# A minibinder against a bacterial COQ10 START domain protein

A loop phenylalanine, touched by side chains from separate binder helices, was the most distinctive residue of this site. It belonged to a bacterial coenzyme Q-binding protein COQ10 START domain-containing protein, possibly represented here by just one domain. The binder had 65 residues. Every structure below was a computed model, and every binding outcome was a prediction drawn from such models, with nothing measured.

Target sequence: MARKLNFSGSVKADSKQVFNQIARFENYSEFIPGCSKAKLLEKNDDYEIGELTFNFFLKTYSVSSKNILTDNTINIEQIEGPFEFFKGKWSVRENESSSTDISFDAEFELPFILENLITDKVINGFCESALEAFVEKLKLKY

Starting binder: NLEEFKKELLEKLGKDYEPILDIKFIILYKKIGDKEKAKKLIKEFKEKYKDKMDPFMEEVIKQLE

In silico complex, binder last:
Amino acid sequence: MARKLNFSGSVKADSKQVFNQIARFENYSEFIPGCSKAKLLEKNDDYEIGELTFNFFLKTYSVSSKNILTDNTINIEQIEGPFEFFKGKWSVRENESSSTDISFDAEFELPFILENLITDKVINGFCESALEAFVEKLKLKY
Amino acid sequence: NLEEFKKELLEKLGKDYEPILDIKFIILYKKIGDKEKAKKLIKEFKEKYKDKMDPFMEEVIKQLE
């Protein structure tokens, strides 16, 4: 069954810095919970191909995706991975002075064996942890 | 019985699926109303994977308690 995720937050940082940090896909293993490896496999003017590796229930899963970037958005679609399908979009927007709004919207379908293990509460907990790690990595320390 | 069925599934799927199957069977026992078996299996899961739980395992087991 297809699932939808809508997650948003605000950070006190320059919107270009925020977007650049989100776009630095290859560094995700340094702060994203459960992510053990991140690789940028291909990059050209039209798109990127990236691969993330996660540890989940003591198994290792790799997700490759085609990423299409604009000035303030990143569209992500799974090429190969554990999802039946996965489409996501990052949106970054400058708010009032020194603030940036971030949103991540996704639609995906889990494989049957994982479906009842990964509840909406589990997904939201992961998103909260990822946002905390992202903020810690950002300019608040720089 | 269900425990023998679990062993057969694990053999077919492989050892890598053991934590997933452990959780699936906790959910199954809760669903059929055997609360005492489910509680026992939750305790066993926490001991079995002590010190090697990832964040996903921790959140899922917490929700089943």

That phenylalanine, target F57, lay between target F56 and L58. Helical target residues, including I113, L117, V122 and F126, offered further hydrophobic surface. Mutations always refer to the binder, and each mutant was built on the best design so far, initially the starting binder.

## The binder loop and the target backbone

D54L replaced a binder loop aspartate that rested against target F56 and hydrogen-bonded to the backbone of target F57 and L58. Its predicted affinity trailed that of the starting design. The leucine touched only target L58. Although similar to aspartate in size, it cannot accept hydrogen bonds, which probably explained the loss.

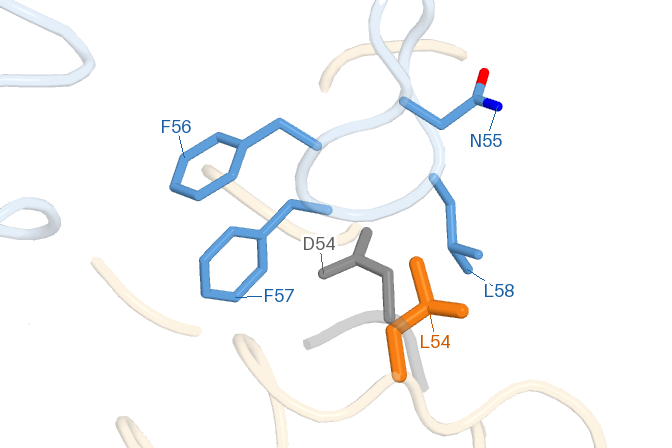
D54L beside target N55, F56, F57 and L58, with the old side chain gray, the new one orange and target residues blue. In every panel, a dashed line is a polar contact in that particular model; the description keeps to bonds found in a majority of the models.

D16E/F45A/D54E changed the same aspartate, along with binder D16, which lay against target K59, and binder F45, which grazed target F57. In the model, these mutations made the binder bind worse. Binder E16 formed a salt bridge with target K59 and E54 kept the backbone hydrogen bonds, but A45 had no lasting contact. A longer loop side chain or the missing aromatic ring may have outweighed the salt bridge.

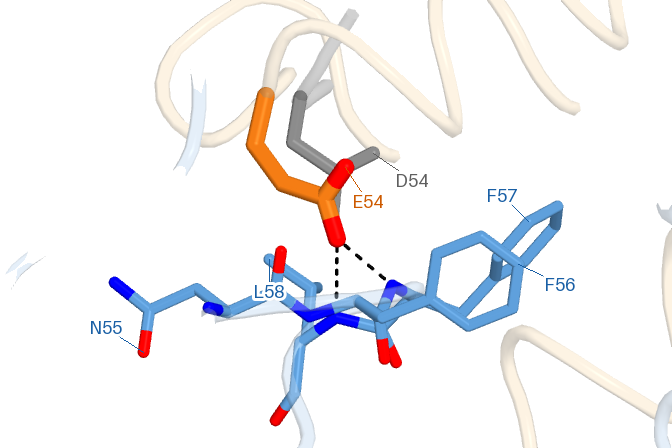
D54E beside target N55, F56, F57 and L58.

## The hydrophobic surface from target I113 to V122

L13F enlarged a leucine in binder helix 1 that only brushed target I113. The predicted call was little change in binding. The ring settled against that isoleucine, while binder Q63 lost its hydrogen bond to target T119. Extra hydrophobic contact at this margin seemed to bring no net benefit.

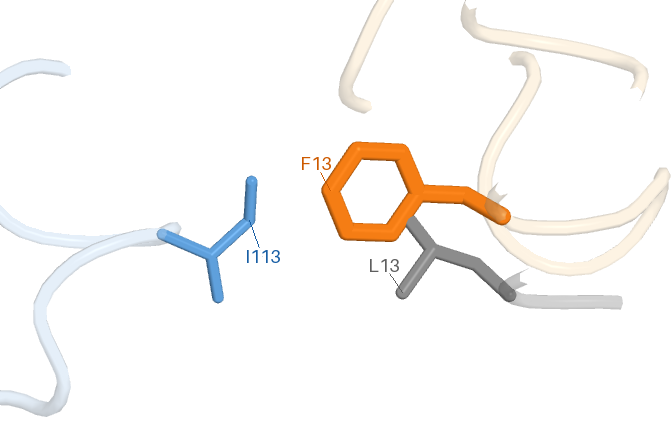
L13F beside target I113.

I20V/D54E/F56G altered binder I20, which touched target F57, I113 and L117; the loop aspartate; and binder F56, which met target F56, F57 and F126. The computed affinity roughly equaled that of the best design so far. Binder V20 kept the same partners, E54 retained the backbone bonds, and G56 only skimmed target F57. Either each mutation mattered little or their effects canceled.

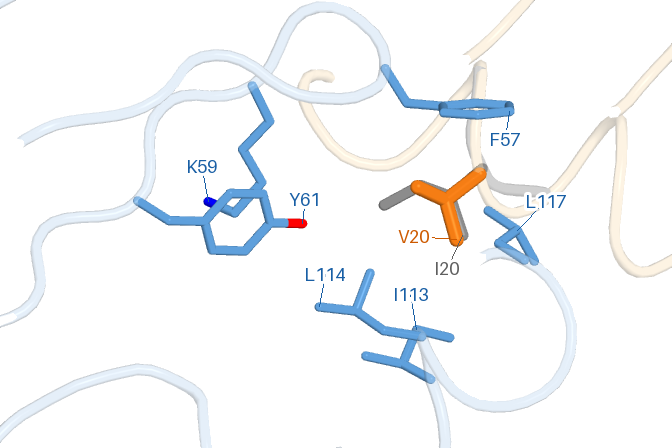
I20V among target F57, K59, Y61, I113, L114 and L117.

L13Y put a tyrosine in place of the leucine at the fringe of target I113. The mutant was predicted to bind about as well as before. Like phenylalanine, tyrosine reached that isoleucine, while the binder's contacts with target K59 through D16 and T119 through Q63 lapsed. Neither aromatic residue appeared to offer an advantage here.

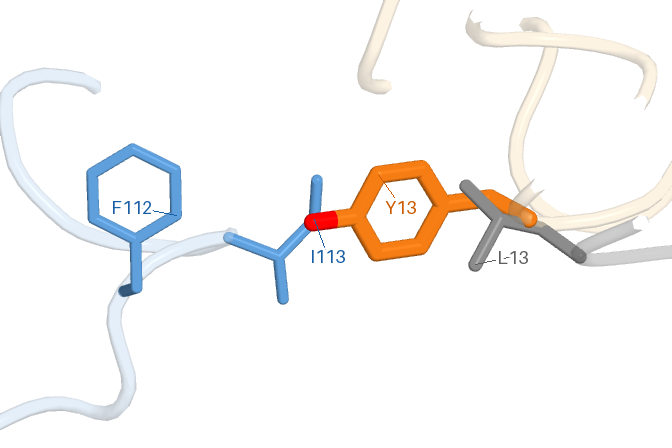
L13Y beside target F112 and I113.

V60M lengthened a valine in binder helix 4 that sat against target F57 and V122. It did little to predicted binding. Methionine kept target F57 and exchanged V122 for L117, suggesting that a flexible hydrophobic side chain could find comparable contacts on this surface.

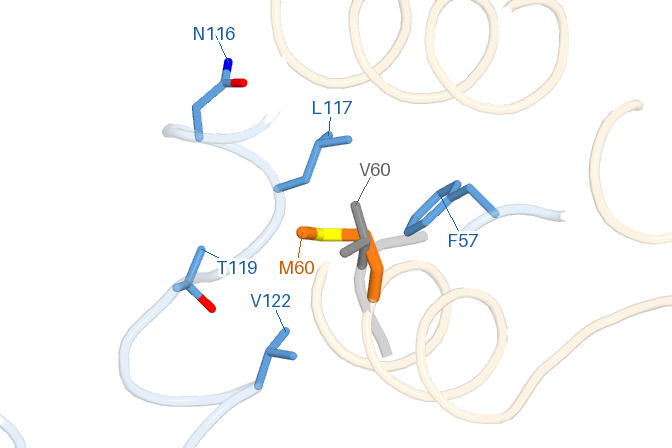
V60M among target F57, N116, L117, T119 and V122.

I27R/M57L/V60A changed that valine together with binder I27, which grazed target N116, and binder M57, which covered target F57 and L58. Predicted affinity fell far below that of the best design so far. The model could not place the binder reliably, so no new contacts could be read. Reshaping two side chains around target F57 was a plausible cause, though the added arginine could not be excluded.

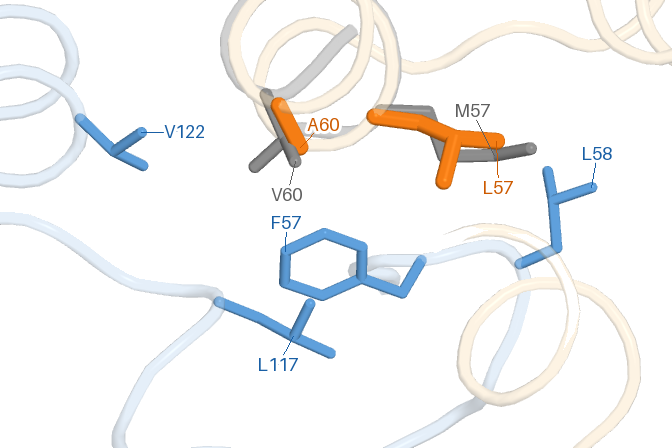
M57L and V60A with target F57, L58, L117 and V122.

## Binder helix 4 and the target phenylalanines

F56G, on its own, removed the binder ring that lay against target F56, F57 and F126. It was predicted to improve binding, and this mutant became the best design so far. Glycine made only glancing contact, but binder F45 now rested on target F57 and binder P55 on target G34. The bulky ring may have kept the surfaces from settling together. In hindsight, I20V/D54E had probably masked this benefit in the earlier combination.

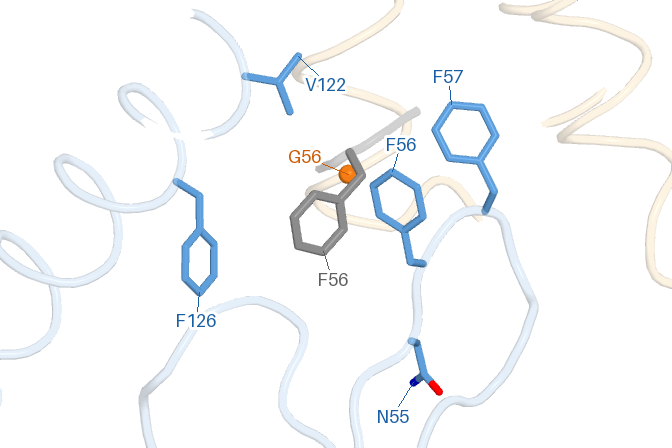
F56G among target N55, F56, F57, V122 and F126.

E59D shortened a binder glutamate that lay across target V122 and G125. The predicted call was reduced binding. Aspartate merely brushed target K121, and binder P19 and F45 both lost contact with target F57. Since the charge was unchanged, glutamate's reach toward the target helix seemed to have been the useful feature.

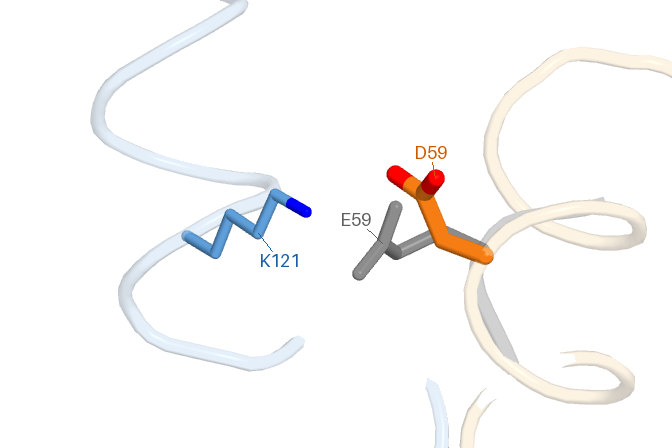
E59D beside target K121, with the old binder laid onto the new pose.

## The side chains around target F57 and L58

I20L/D54P/M57Y replaced binder I20, now touching target F57 and L117, along with the hydrogen-bonding D54 and the M57 that covered target F57 and L58. Its predicted affinity trailed far behind that of the best design so far. No trustworthy binding arrangement emerged. Proline could not supply the aspartate's side-chain hydrogen bonds, and tyrosine may have crowded the target loop, but their effects could not be separated from that of I20L.

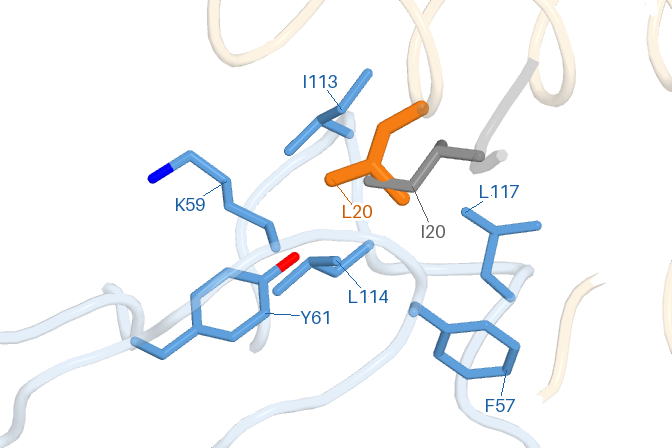
I20L with target F57, K59, Y61, I113, L114 and L117.

P19W/I23R/K24V reworked binder helix 2. There, P19 touched target F57 and L58, I23 touched target F57 and L117, and K24 lay along target I113 and L117, hydrogen-bonding to the I113 backbone and to N116. The mutant was modeled to bind worse. The binder shifted: W19 reached target F57, L58 and L117, but R23 and V24 found no consistent partners, and binder Y17 left target K59 and I113. Added bulk, a charge facing hydrophobic surface and the lost hydrogen bonds could all have contributed.

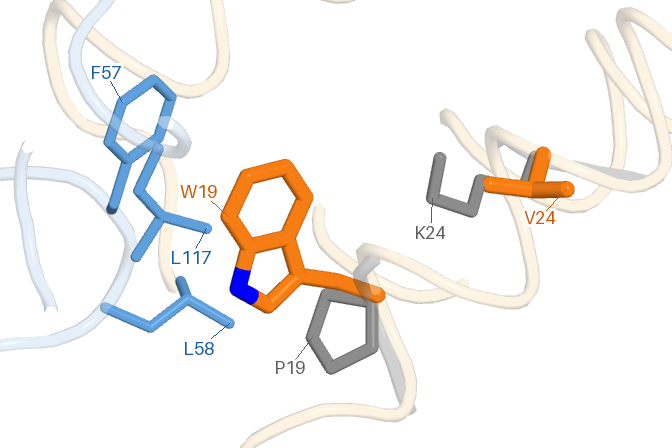
P19W and K24V with target F57, L58 and L117, the old binder laid onto the new pose.

I20V/K52R/E59D changed binder I20, against target F57 and L117; K52, against target L58; and E59, against target V122 and G125. The predicted call was roughly unchanged binding. Binder V20 kept its partners and added target I113, R52 stayed on target L58, and D59 had no stable contact. The other mutations may have offset the cost E59D showed alone, though the contacts did not establish how.

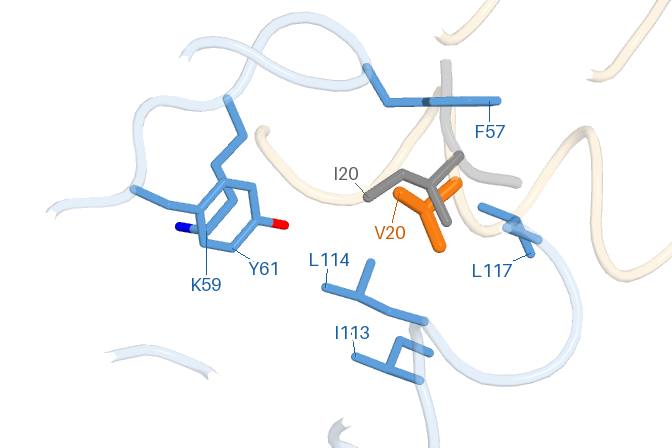
I20V among target F57, K59, Y61, I113, L114 and L117.

Y49V/K52V/E59L replaced binder Y49 and K52, both touching target L58, and the glutamate over target V122 and G125. Its predicted affinity exceeded that of the best design so far, and all three mutations were carried forward. Binder V49 withdrew from the target, V52 kept target L58, and L59 lay against target G125 and F126. Leucine plausibly suited that nonpolar patch better than an acid, but no mutant isolated its contribution.

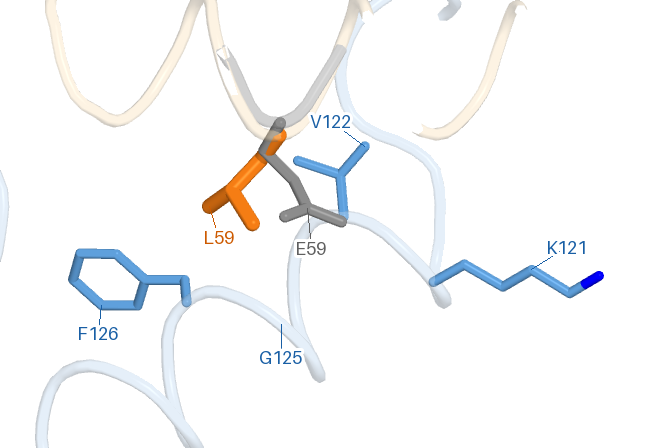
E59L beside target K121, V122, G125 and F126.

I23A/D54E/V60S altered binder I23, against target F57 and L117; D54, against target F56 and bonded to the F57 backbone; and V60, against target F57 and V122. Together they were predicted to make the binder bind worse. Binder A23 kept both partners, E54 bonded to the loop backbone, and S60 traded target V122 for a hydrogen bond to the target L117 backbone. Binder P55 left target P33 and G34. The new polar contacts apparently did not make up for the altered fit.

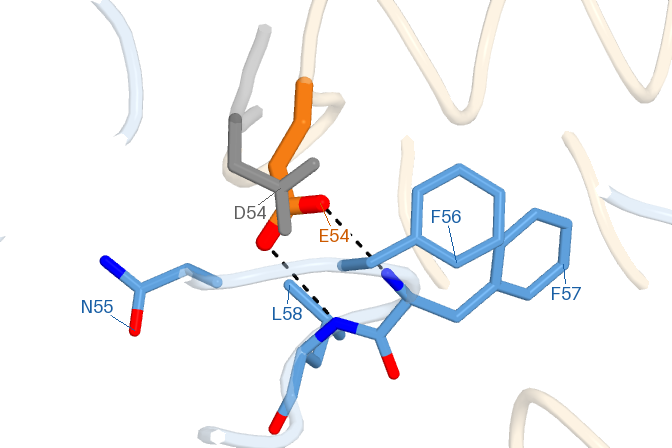
D54E beside target N55, F56, F57 and L58.

F45L removed the ring in binder helix 3 that rested on target F57. The predicted call was weaker binding. Leucine did not stay in touch with the target, and binder P19 and M57 lost target F57 and L58, respectively. The ring probably both reached the loop and supported neighboring side chains, consistent with the earlier decline in the mutant containing F45A.

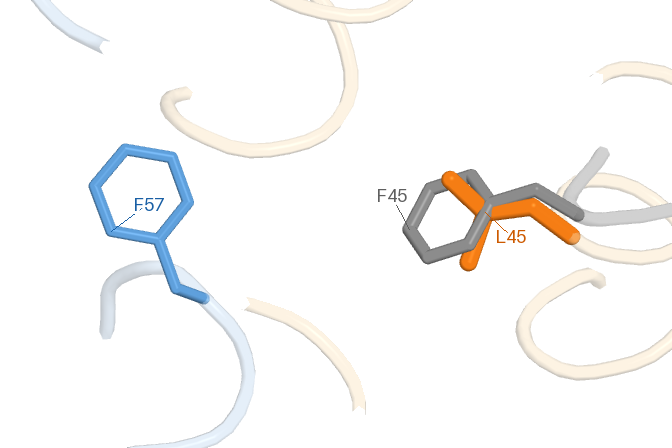
F45L beside target F57.

## Target T119, K121 and the adjoining core

I23A/Q63E/L64Y changed binder I23, touching target F57 and L117; Q63, touching target K121 and V122; and L64, which had no regular partner. The computed affinity surpassed that of the best design so far, and this mutant took its place. Binder A23 retained target F57, E63 hydrogen-bonded to target T119 and lay against K121, and Y64 skimmed target N116 and T119. Binder V60 also gained target F56 and L117. An acid near the lysine and extra room from the alanine may both have helped, but the gain belonged to the set.

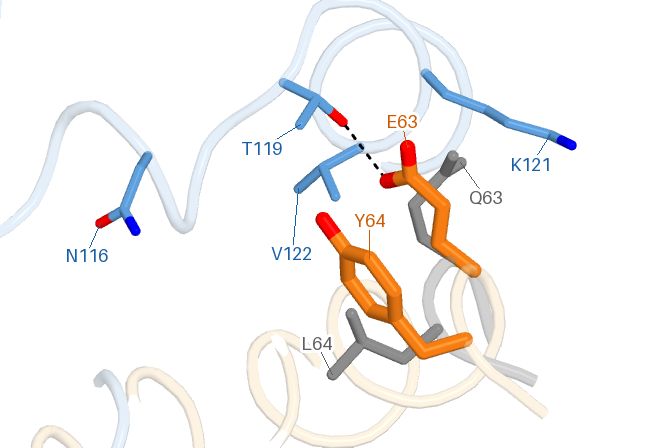
Q63E and L64Y beside target N116, T119, K121 and V122.

D54E, now alone, lengthened the binder aspartate that touched target F56 and bonded to the target F57 and L58 backbone. The mutant was predicted to bind far worse. Glutamate kept those hydrogen bonds, yet binder P55 lost target P33 and G34, and binder L59 lost target F126. The extra methylene probably held the start of helix 4 away from the target. No mutant containing this mutation had improved on its parent.

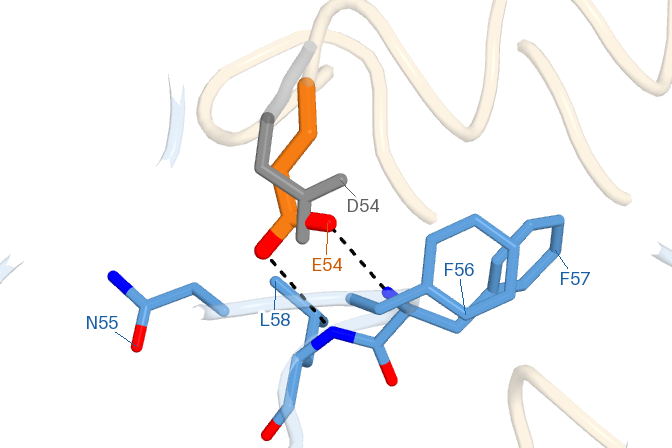
D54E beside target N55, F56, F57 and L58.

V60S replaced the binder valine now nestled among target F56, F57, L117 and V122. The predicted call was sharply reduced binding. Serine hydrogen-bonded to the target L117 backbone but kept only F57 among those hydrophobic contacts. The position seemed to need nonpolar bulk: methionine had been tolerated, whereas every mutant with alanine or serine there had declined.

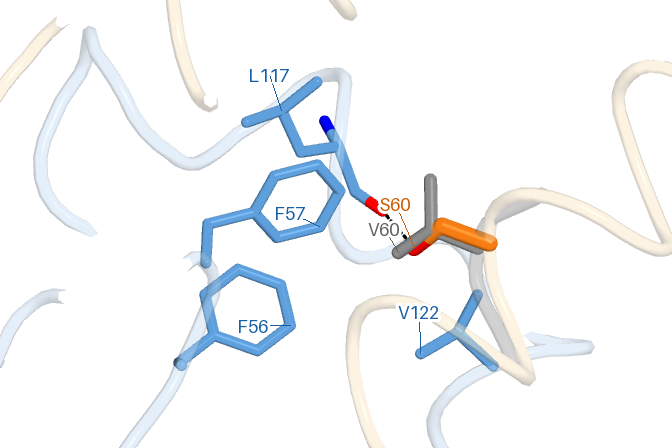
V60S among target F56, F57, L117 and V122.

## The whole interface

The best design overall carried I23A/Y49V/K52V/F56G/E59L/Q63E/L64Y. It was predicted to bind far better than the starting binder, and its interface was modeled with confidence.

Final binder: NLEEFKKELLEKLGKDYEPILDAKFIILYKKIGDKEKAKKLIKEFKEKVKDVMDPGMELVIKEYE

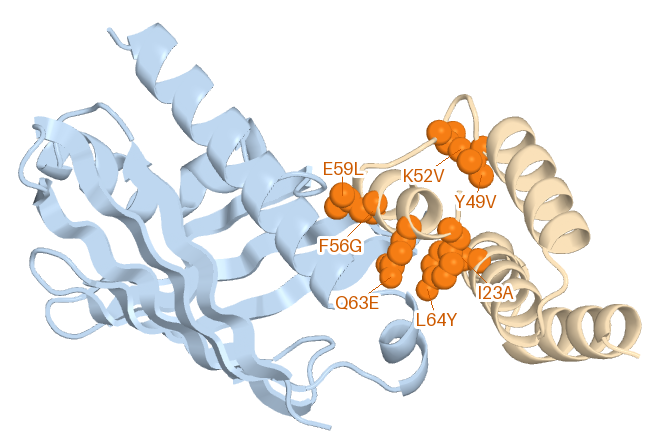
The whole final complex, with the target pale blue, the binder pale orange and side chains that differ from the start as orange spheres.

The predictions favored a close hydrophobic enclosure of target F57, formed by binder P19, I20, A23, F45, M57 and V60. Single mutations supported phenylalanine at binder position 45 and valine at 60, where methionine was tolerated on the starting design. They also supported aspartate at 54, apparently the right length to bond to the target loop backbone, and glycine over phenylalanine at 56.

With less certainty, because the mutations came in groups, the predictions favored leucine at binder position 59 over target G125 and F126, valine at 52 against target L58, and glutamate at 63 beside target T119 and K121. Binder K24 kept its hydrogen bonds to the target I113 backbone and N116, and binder D16 ended in a salt bridge with target K59, though neither was tested alone.

The predictions argued against lengthening binder D54 or removing its carboxylate, shrinking F45, placing a small polar residue at 60, or introducing aspartate alone at 59. Aromatic residues at binder position 13 added contact without predicted benefit. Throughout, a new hydrogen bond or salt bridge did not guarantee a predicted gain, and the fit around the target's phenylalanine loop appeared to matter more.